Tuning an antibody Fv against a Pseudomonas antitoxin

The target is an antitoxin Xre/MbcA/ParS toxin-binding domain-containing protein from Pseudomonas, or possibly one domain of it: MQDSRALVLCFRVPFGCWSTDYRRYLLSREQILGFAKRVLGTRMLAESWLIRPAPALGGREPCSLISTHSGRALVENLLMRIEYGVYT

The starting Fv is: VH: QVQLVQSGAEVKKPGSSVKVSCKASGGSFSTSIIHWVRQAPGQGLEWMGIIYILLDSAYYNQRFKGRVTITADESTSTAYMELSSLRSEDTAVYYCARQMHRGTSNLGMAVWGQGTLVTVSS VL: DIVMTQTPLSLSVTPGQPASISCRSSQSVVDKDGDNALHWYLQKPGQSPQLLIYEASNRFSGVPDRFSGSGSGTDFTLKISRVEAEDVGVYYCMQHVQPPLTFGQGTKLEIK

The site is mostly helical. It offers hydrophobic side chains such as L40, L45, W49, L78, I82 and V86, basic ones at K37 and R43, and accessible backbone around G41 and from G85 to T88. Binder residues carry a VH or VL prefix, and unprefixed residues are the target's. Numbering is sequential along each chain. All structures and changes in binding here come from computation, not measurement.

Trial 1 applies VH D56→G/M100→F/H101→R and VL V29→L to the start, our first incumbent (the best design so far). VH D56 touches P55, VH M100 touches T88, and VL V29 has no stable contact. VH H101 hydrogen-bonds to the backbone of R38, V39, V86 and T88. Predicted binding is reduced. No reliable pose emerges, so blame is hard to assign, though the well-connected histidine is a reasonable suspect.

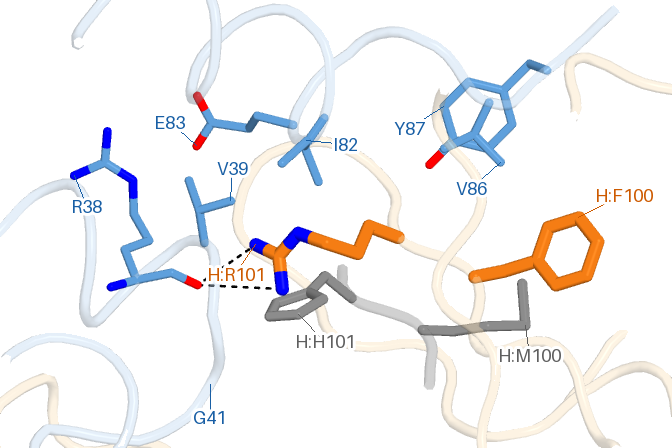
VH H101→R/M100→F near R38, V39 and V86, with old side chains gray, new ones orange and target residues blue. These views use one predicted model apiece and draw its polar contacts as dashes; only those that persist from model to model count as bonds in the text.

Trial 2 is VH T31→W, replacing a CDR-H1 threonine that rests against I82 and G85. The result is a large predicted loss. The complex cannot be modelled with confidence, perhaps because the indole needs more room than this position offers.

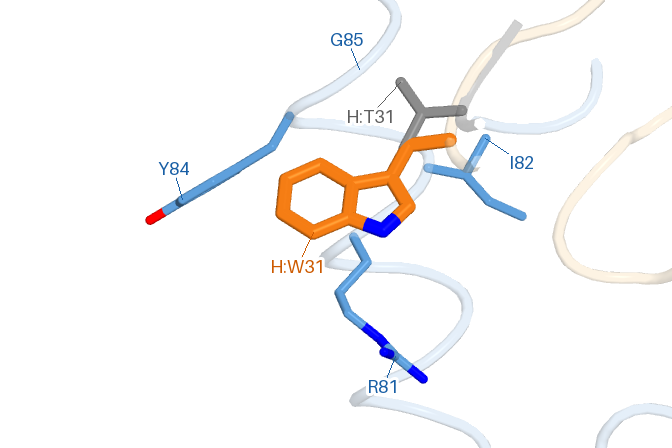
VH T31→W beside R81, I82, Y84 and G85.

Trial 3 makes VH Q99→E/H101→I in CDR-H3, where the glutamine hydrogen-bonds to the L40 backbone and the histidine to that of R38 and V39. It scores below the incumbent. There is no dependable pose, but both edits remove side-chain donors, which backbone carbonyls probably need as partners.

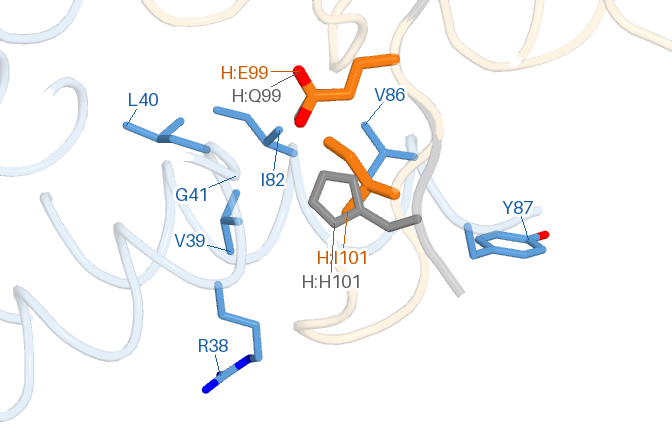
VH Q99→E/H101→I laid onto the incumbent's pose, near R38, V39, L40 and V86.

Trial 4, VH Y59→K, replaces a CDR-H2 ring lying against L45. It is predicted to impair binding. The lysine cannot be placed reliably, and a flexible, charged chain is plausibly a poor cover for leucine.

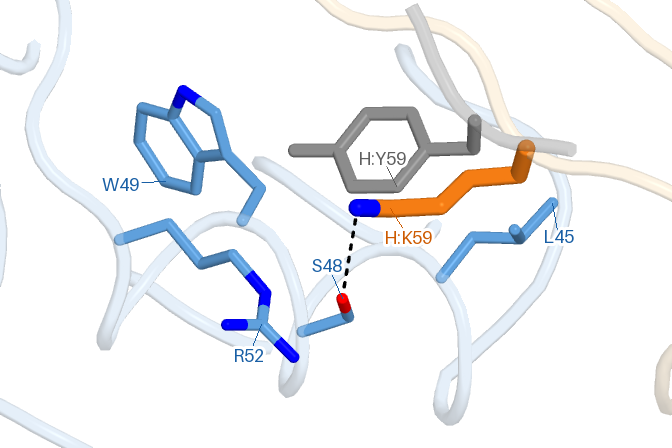
VH Y59→K with L45, S48, W49 and R52.

Trial 5 pairs VH D56→G/M100→L, at the residues touching P55 and T88 respectively. This is a predicted gain, and both edits enter the incumbent. The leucine keeps the T88 contact and the glycine only grazes P55, while salt bridges from VL D33 to R43 and VL D35 to K37 disappear. The contacts do not explain the gain, although removing a charge beside hydrophobic surface may help.

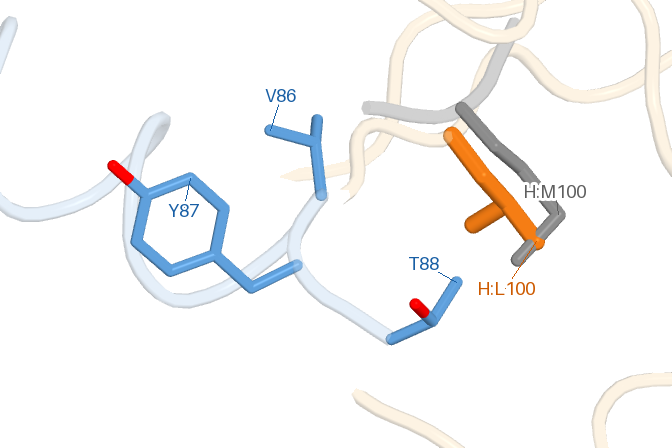
VH M100→L next to V86, Y87 and T88.

Trial 6 puts VH T31→W on this new incumbent, whose threonine contacts R81 and I82. It comes out behind in the prediction. The tryptophan keeps R81 but trades I82 for Y84, and VH Y59 picks up R52. A small side chain seated against I82 seems worth more than a longer reach.

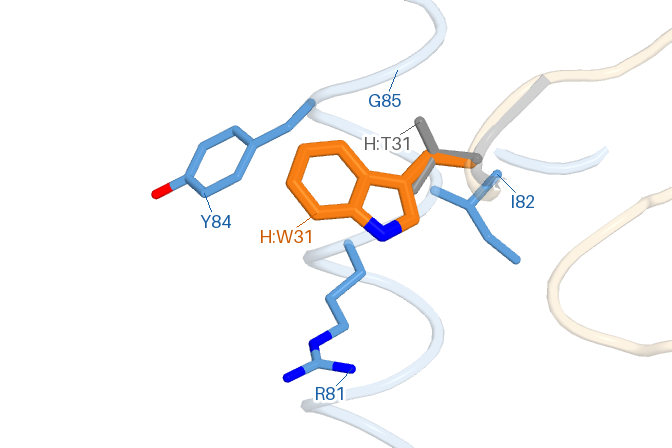
VH T31→W among R81, I82 and Y84.

Trial 7 is VH I33→L, at a CDR-H1 residue nestled against I82 and V86. Predicted binding is sharply reduced, and no trustworthy pose remains. The two side chains are isomers of similar hydrophobicity, so the position of the branch probably matters.

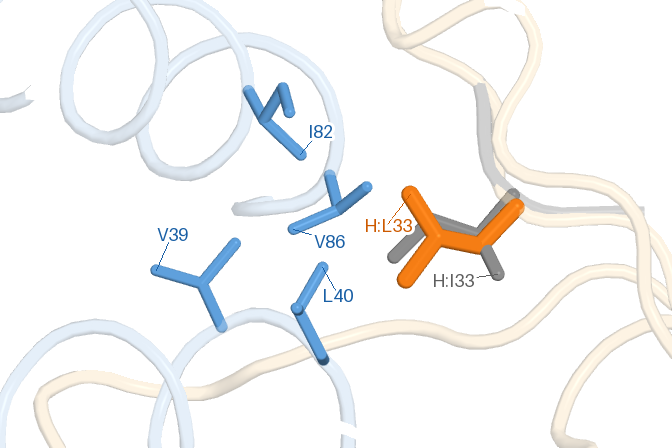
VH I33→L near V39, L40, I82 and V86.

Trial 8, VH R98→K, changes an arginine that hydrogen-bonds to the G85 backbone. The outcome is a predicted loss. Lysine makes no lasting target contact, though VH H101 gains a bond to the V39 backbone. Positive charge alone apparently cannot replace the reach and geometry of the guanidinium.

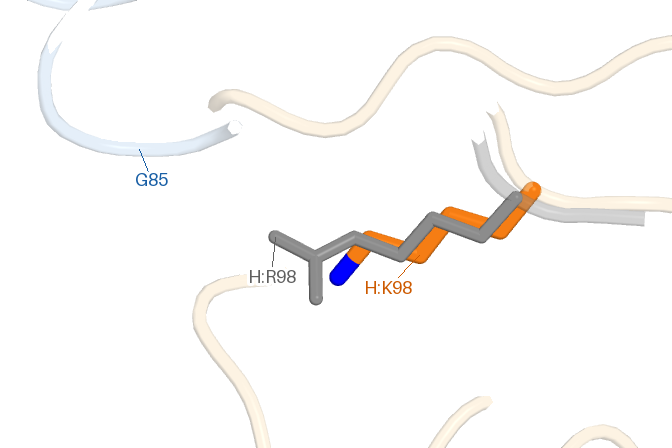
VH R98→K beside G85.

Trial 9 is VH N106→V, at a CDR-H3 asparagine that now only brushes G41. Predicted binding is improved, and the edit is carried forward. Valine settles against G41. Since glycine leaves its backbone exposed, a nonpolar group may cover it better than a loosely engaged amide does.

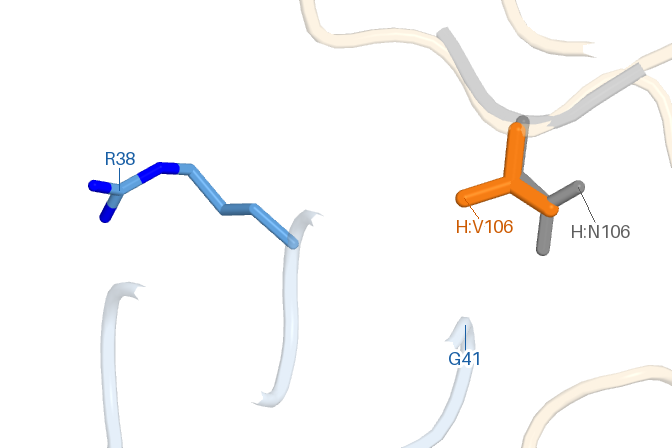
VH N106→V with R38 and G41.

Trial 10 combines VH T31→W/L55→F. The threonine contacts R81 and I82, while the leucine sits among L40, W49, L78 and I82 and shares a backbone hydrogen bond with A56. The pair scores far below the incumbent. Tryptophan meets R81 and Y84, and phenylalanine adds A54, L57 and L79 but loses L40 and the A56 bond. The pose shifts, separating VH Y52 from L45 and VH V106 from G41 and breaking the bond from VH Q99 to L40. Together, the larger rings may lever the Fv out of position.

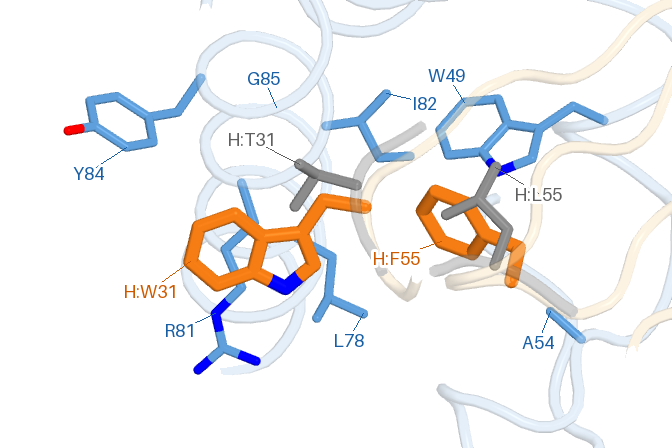
VH T31→W/L55→F around W49, L78, R81, I82 and Y84.

Trial 11 makes VH T31→W alone, again where threonine touches R81 and I82. Predicted binding is reduced, though less than in trial 10, so the phenylalanine appears to add to that trial's loss. Tryptophan contacts R81, Y84 and G85, and VH Y59 loses S48. Giving up I82 is again a likely cost.

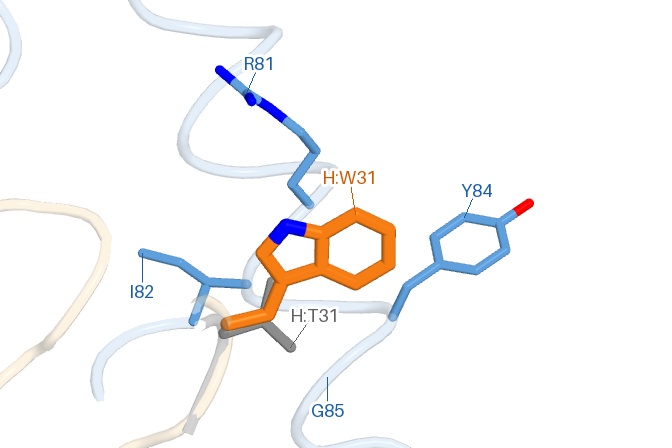
VH T31→W alongside R81, I82, Y84 and G85.

Trial 12, VH Y59→L, replaces a tyrosine that now spans L45, S48, W49 and R52. It comes out far behind in the prediction, without a credible pose. Taken with the lysine result, this suggests a need for a broad ring that hydrophobicity alone does not meet.

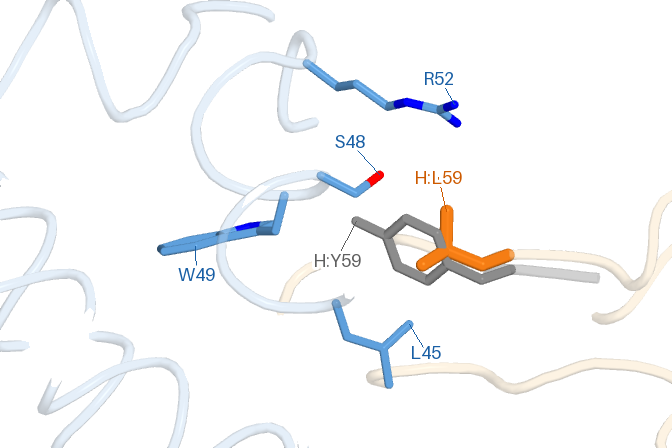
VH Y59→L near L45, S48, W49 and R52.

Trial 13 makes VH I50→L/Y52→H/Y59→F/G103→N. The isoleucine and both tyrosines touch L45, VH Y52 also hydrogen-bonds to the L40 backbone, and the glycine skims Y87. A large predicted loss follows. The pose is uncertain and no edit is isolated, but reshaping so much around L45 could spoil the fit.

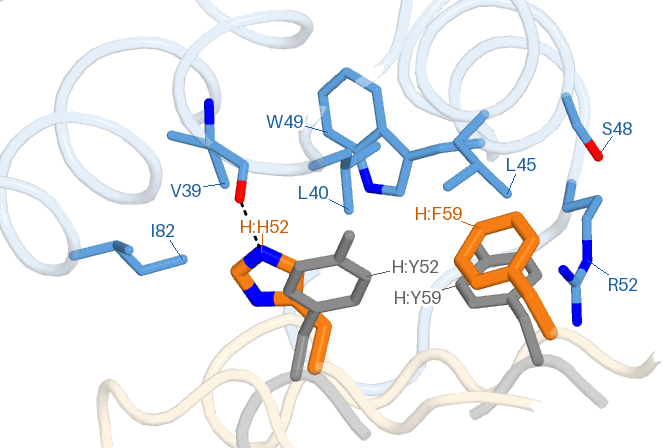
VH Y52→H/Y59→F with L40, L45, W49 and R52.

Trial 14 joins VH R102→Q with VL D33→Q. The arginine hydrogen-bonds to T88, and the aspartate forms a salt bridge with K37. The edits are predicted to impair binding severely. VH Q102 has no steady partner, and VL Q33 holds K37 by a hydrogen bond only. Elsewhere VL H96 gains T42 and VH T31 loses R81. Neutral amides probably substitute poorly for one or both charged groups.

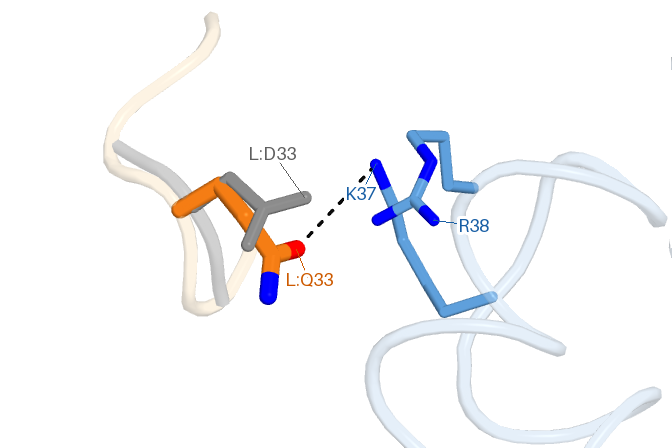
VL D33→Q beside K37 and R38.

Trial 15 is VH T31→N/Y52→F/S57→E with VL V97→T. VH T31 contacts R81 and I82, and VH Y52 bonds to the L40 backbone. The serine lightly touches W49 and P55, as the valine does T42 and R43. The variant scores far below the incumbent. New hydrogen bonds form from VH N31 to the R81 backbone and from VH E57 to W49, while VL T97 changes little. However, VH N31 misses I82, VH F52 lacks the bonding hydroxyl, and VH L55 and VH Q99 both let go of L40. Loosening the hold on L40 and I82 may outweigh the additions.

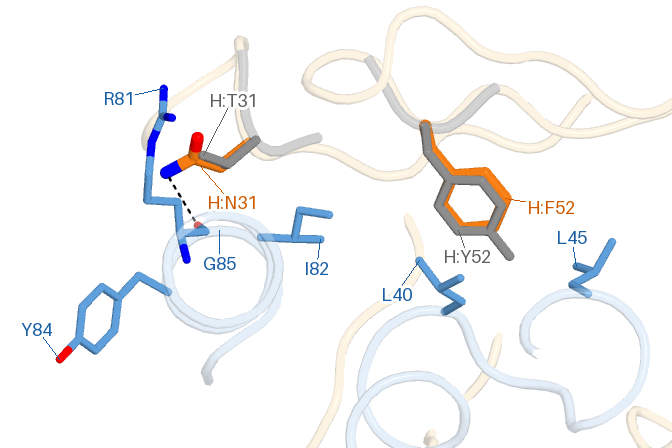
VH T31→N/Y52→F near L40, L45, R81 and I82.

Trial 16 makes VH S28→L/L55→F/V106→L and VL A56→V. VH L55 lies among L40, W49, L78 and I82, VH V106 covers G41, and the other two have no stable target contact. The variant comes out ahead in the prediction and becomes the incumbent. Phenylalanine again trades L40 for A54, L57 and L79, but now keeps the backbone bond to the target's A56. VH L106 stays on G41 and VL D35 regains its K37 salt bridge, while packing is lost between VH Y52 and L45 and between VL D31 and K37. The ring may fit when VH position 31 stays small, though no edit can be credited alone.

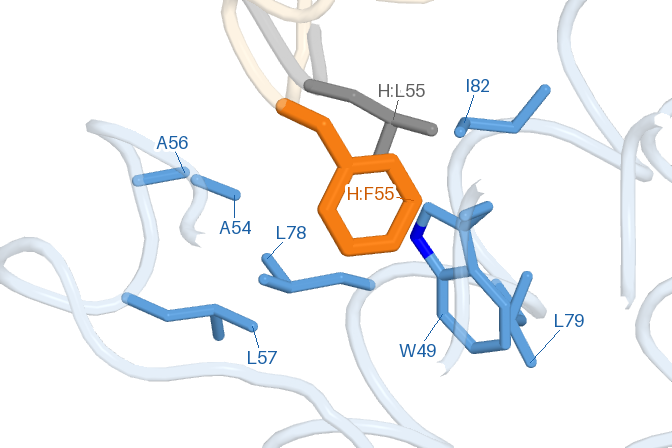
VH L55→F among W49, A54, A56, L57, L78, L79 and I82.

The best design overall is that of trial 16, a large predicted gain over the start, with a confidently modelled interface. It carries VH S28→L/L55→F/D56→G/M100→L/N106→L and VL A56→V: VH: QVQLVQSGAEVKKPGSSVKVSCKASGGLFSTSIIHWVRQAPGQGLEWMGIIYILFGSAYYNQRFKGRVTITADESTSTAYMELSSLRSEDTAVYYCARQLHRGTSLLGMAVWGQGTLVTVSS VL: DIVMTQTPLSLSVTPGQPASISCRSSQSVVDKDGDNALHWYLQKPGQSPQLLIYEVSNRFSGVPDRFSGSGSGTDFTLKISRVEAEDVGVYYCMQHVQPPLTFGQGTKLEIK

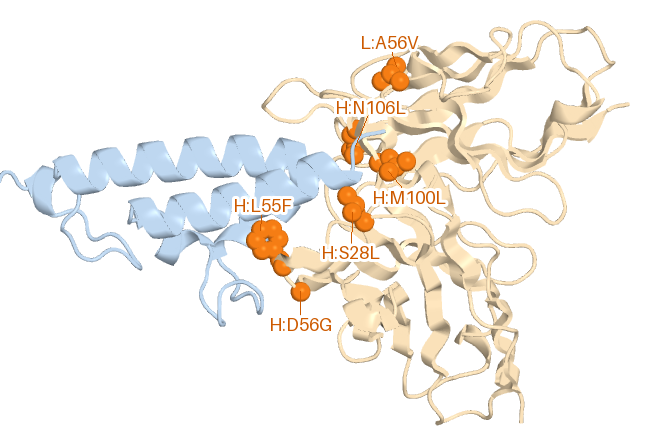
The final complex, with the target pale blue, the binder pale orange and side chains that differ from the start as orange spheres.

The predictions favor a closely fitted hydrophobic core. That means threonine at VH 31 and isoleucine at VH 33 against I82, leucine at VH 54, and tyrosine at VH 59 across L45 and W49. VH 55 takes leucine or, depending on the accompanying edits, phenylalanine. Aliphatic side chains suit VH 106 over G41 and VH 100 by T88, the latter tested with glycine at VH 56.

Around that core, the favored designs keep VH Y52, VH R98, VH Q99 and VH H101 as donors to the target's backbone, VH R102 on T88, and the CDR-L1 aspartates facing K37. The predictions argue against tryptophan at VH 31, against stripping those polar groups, and against assuming that a swap such as isoleucine to leucine or arginine to lysine is harmless.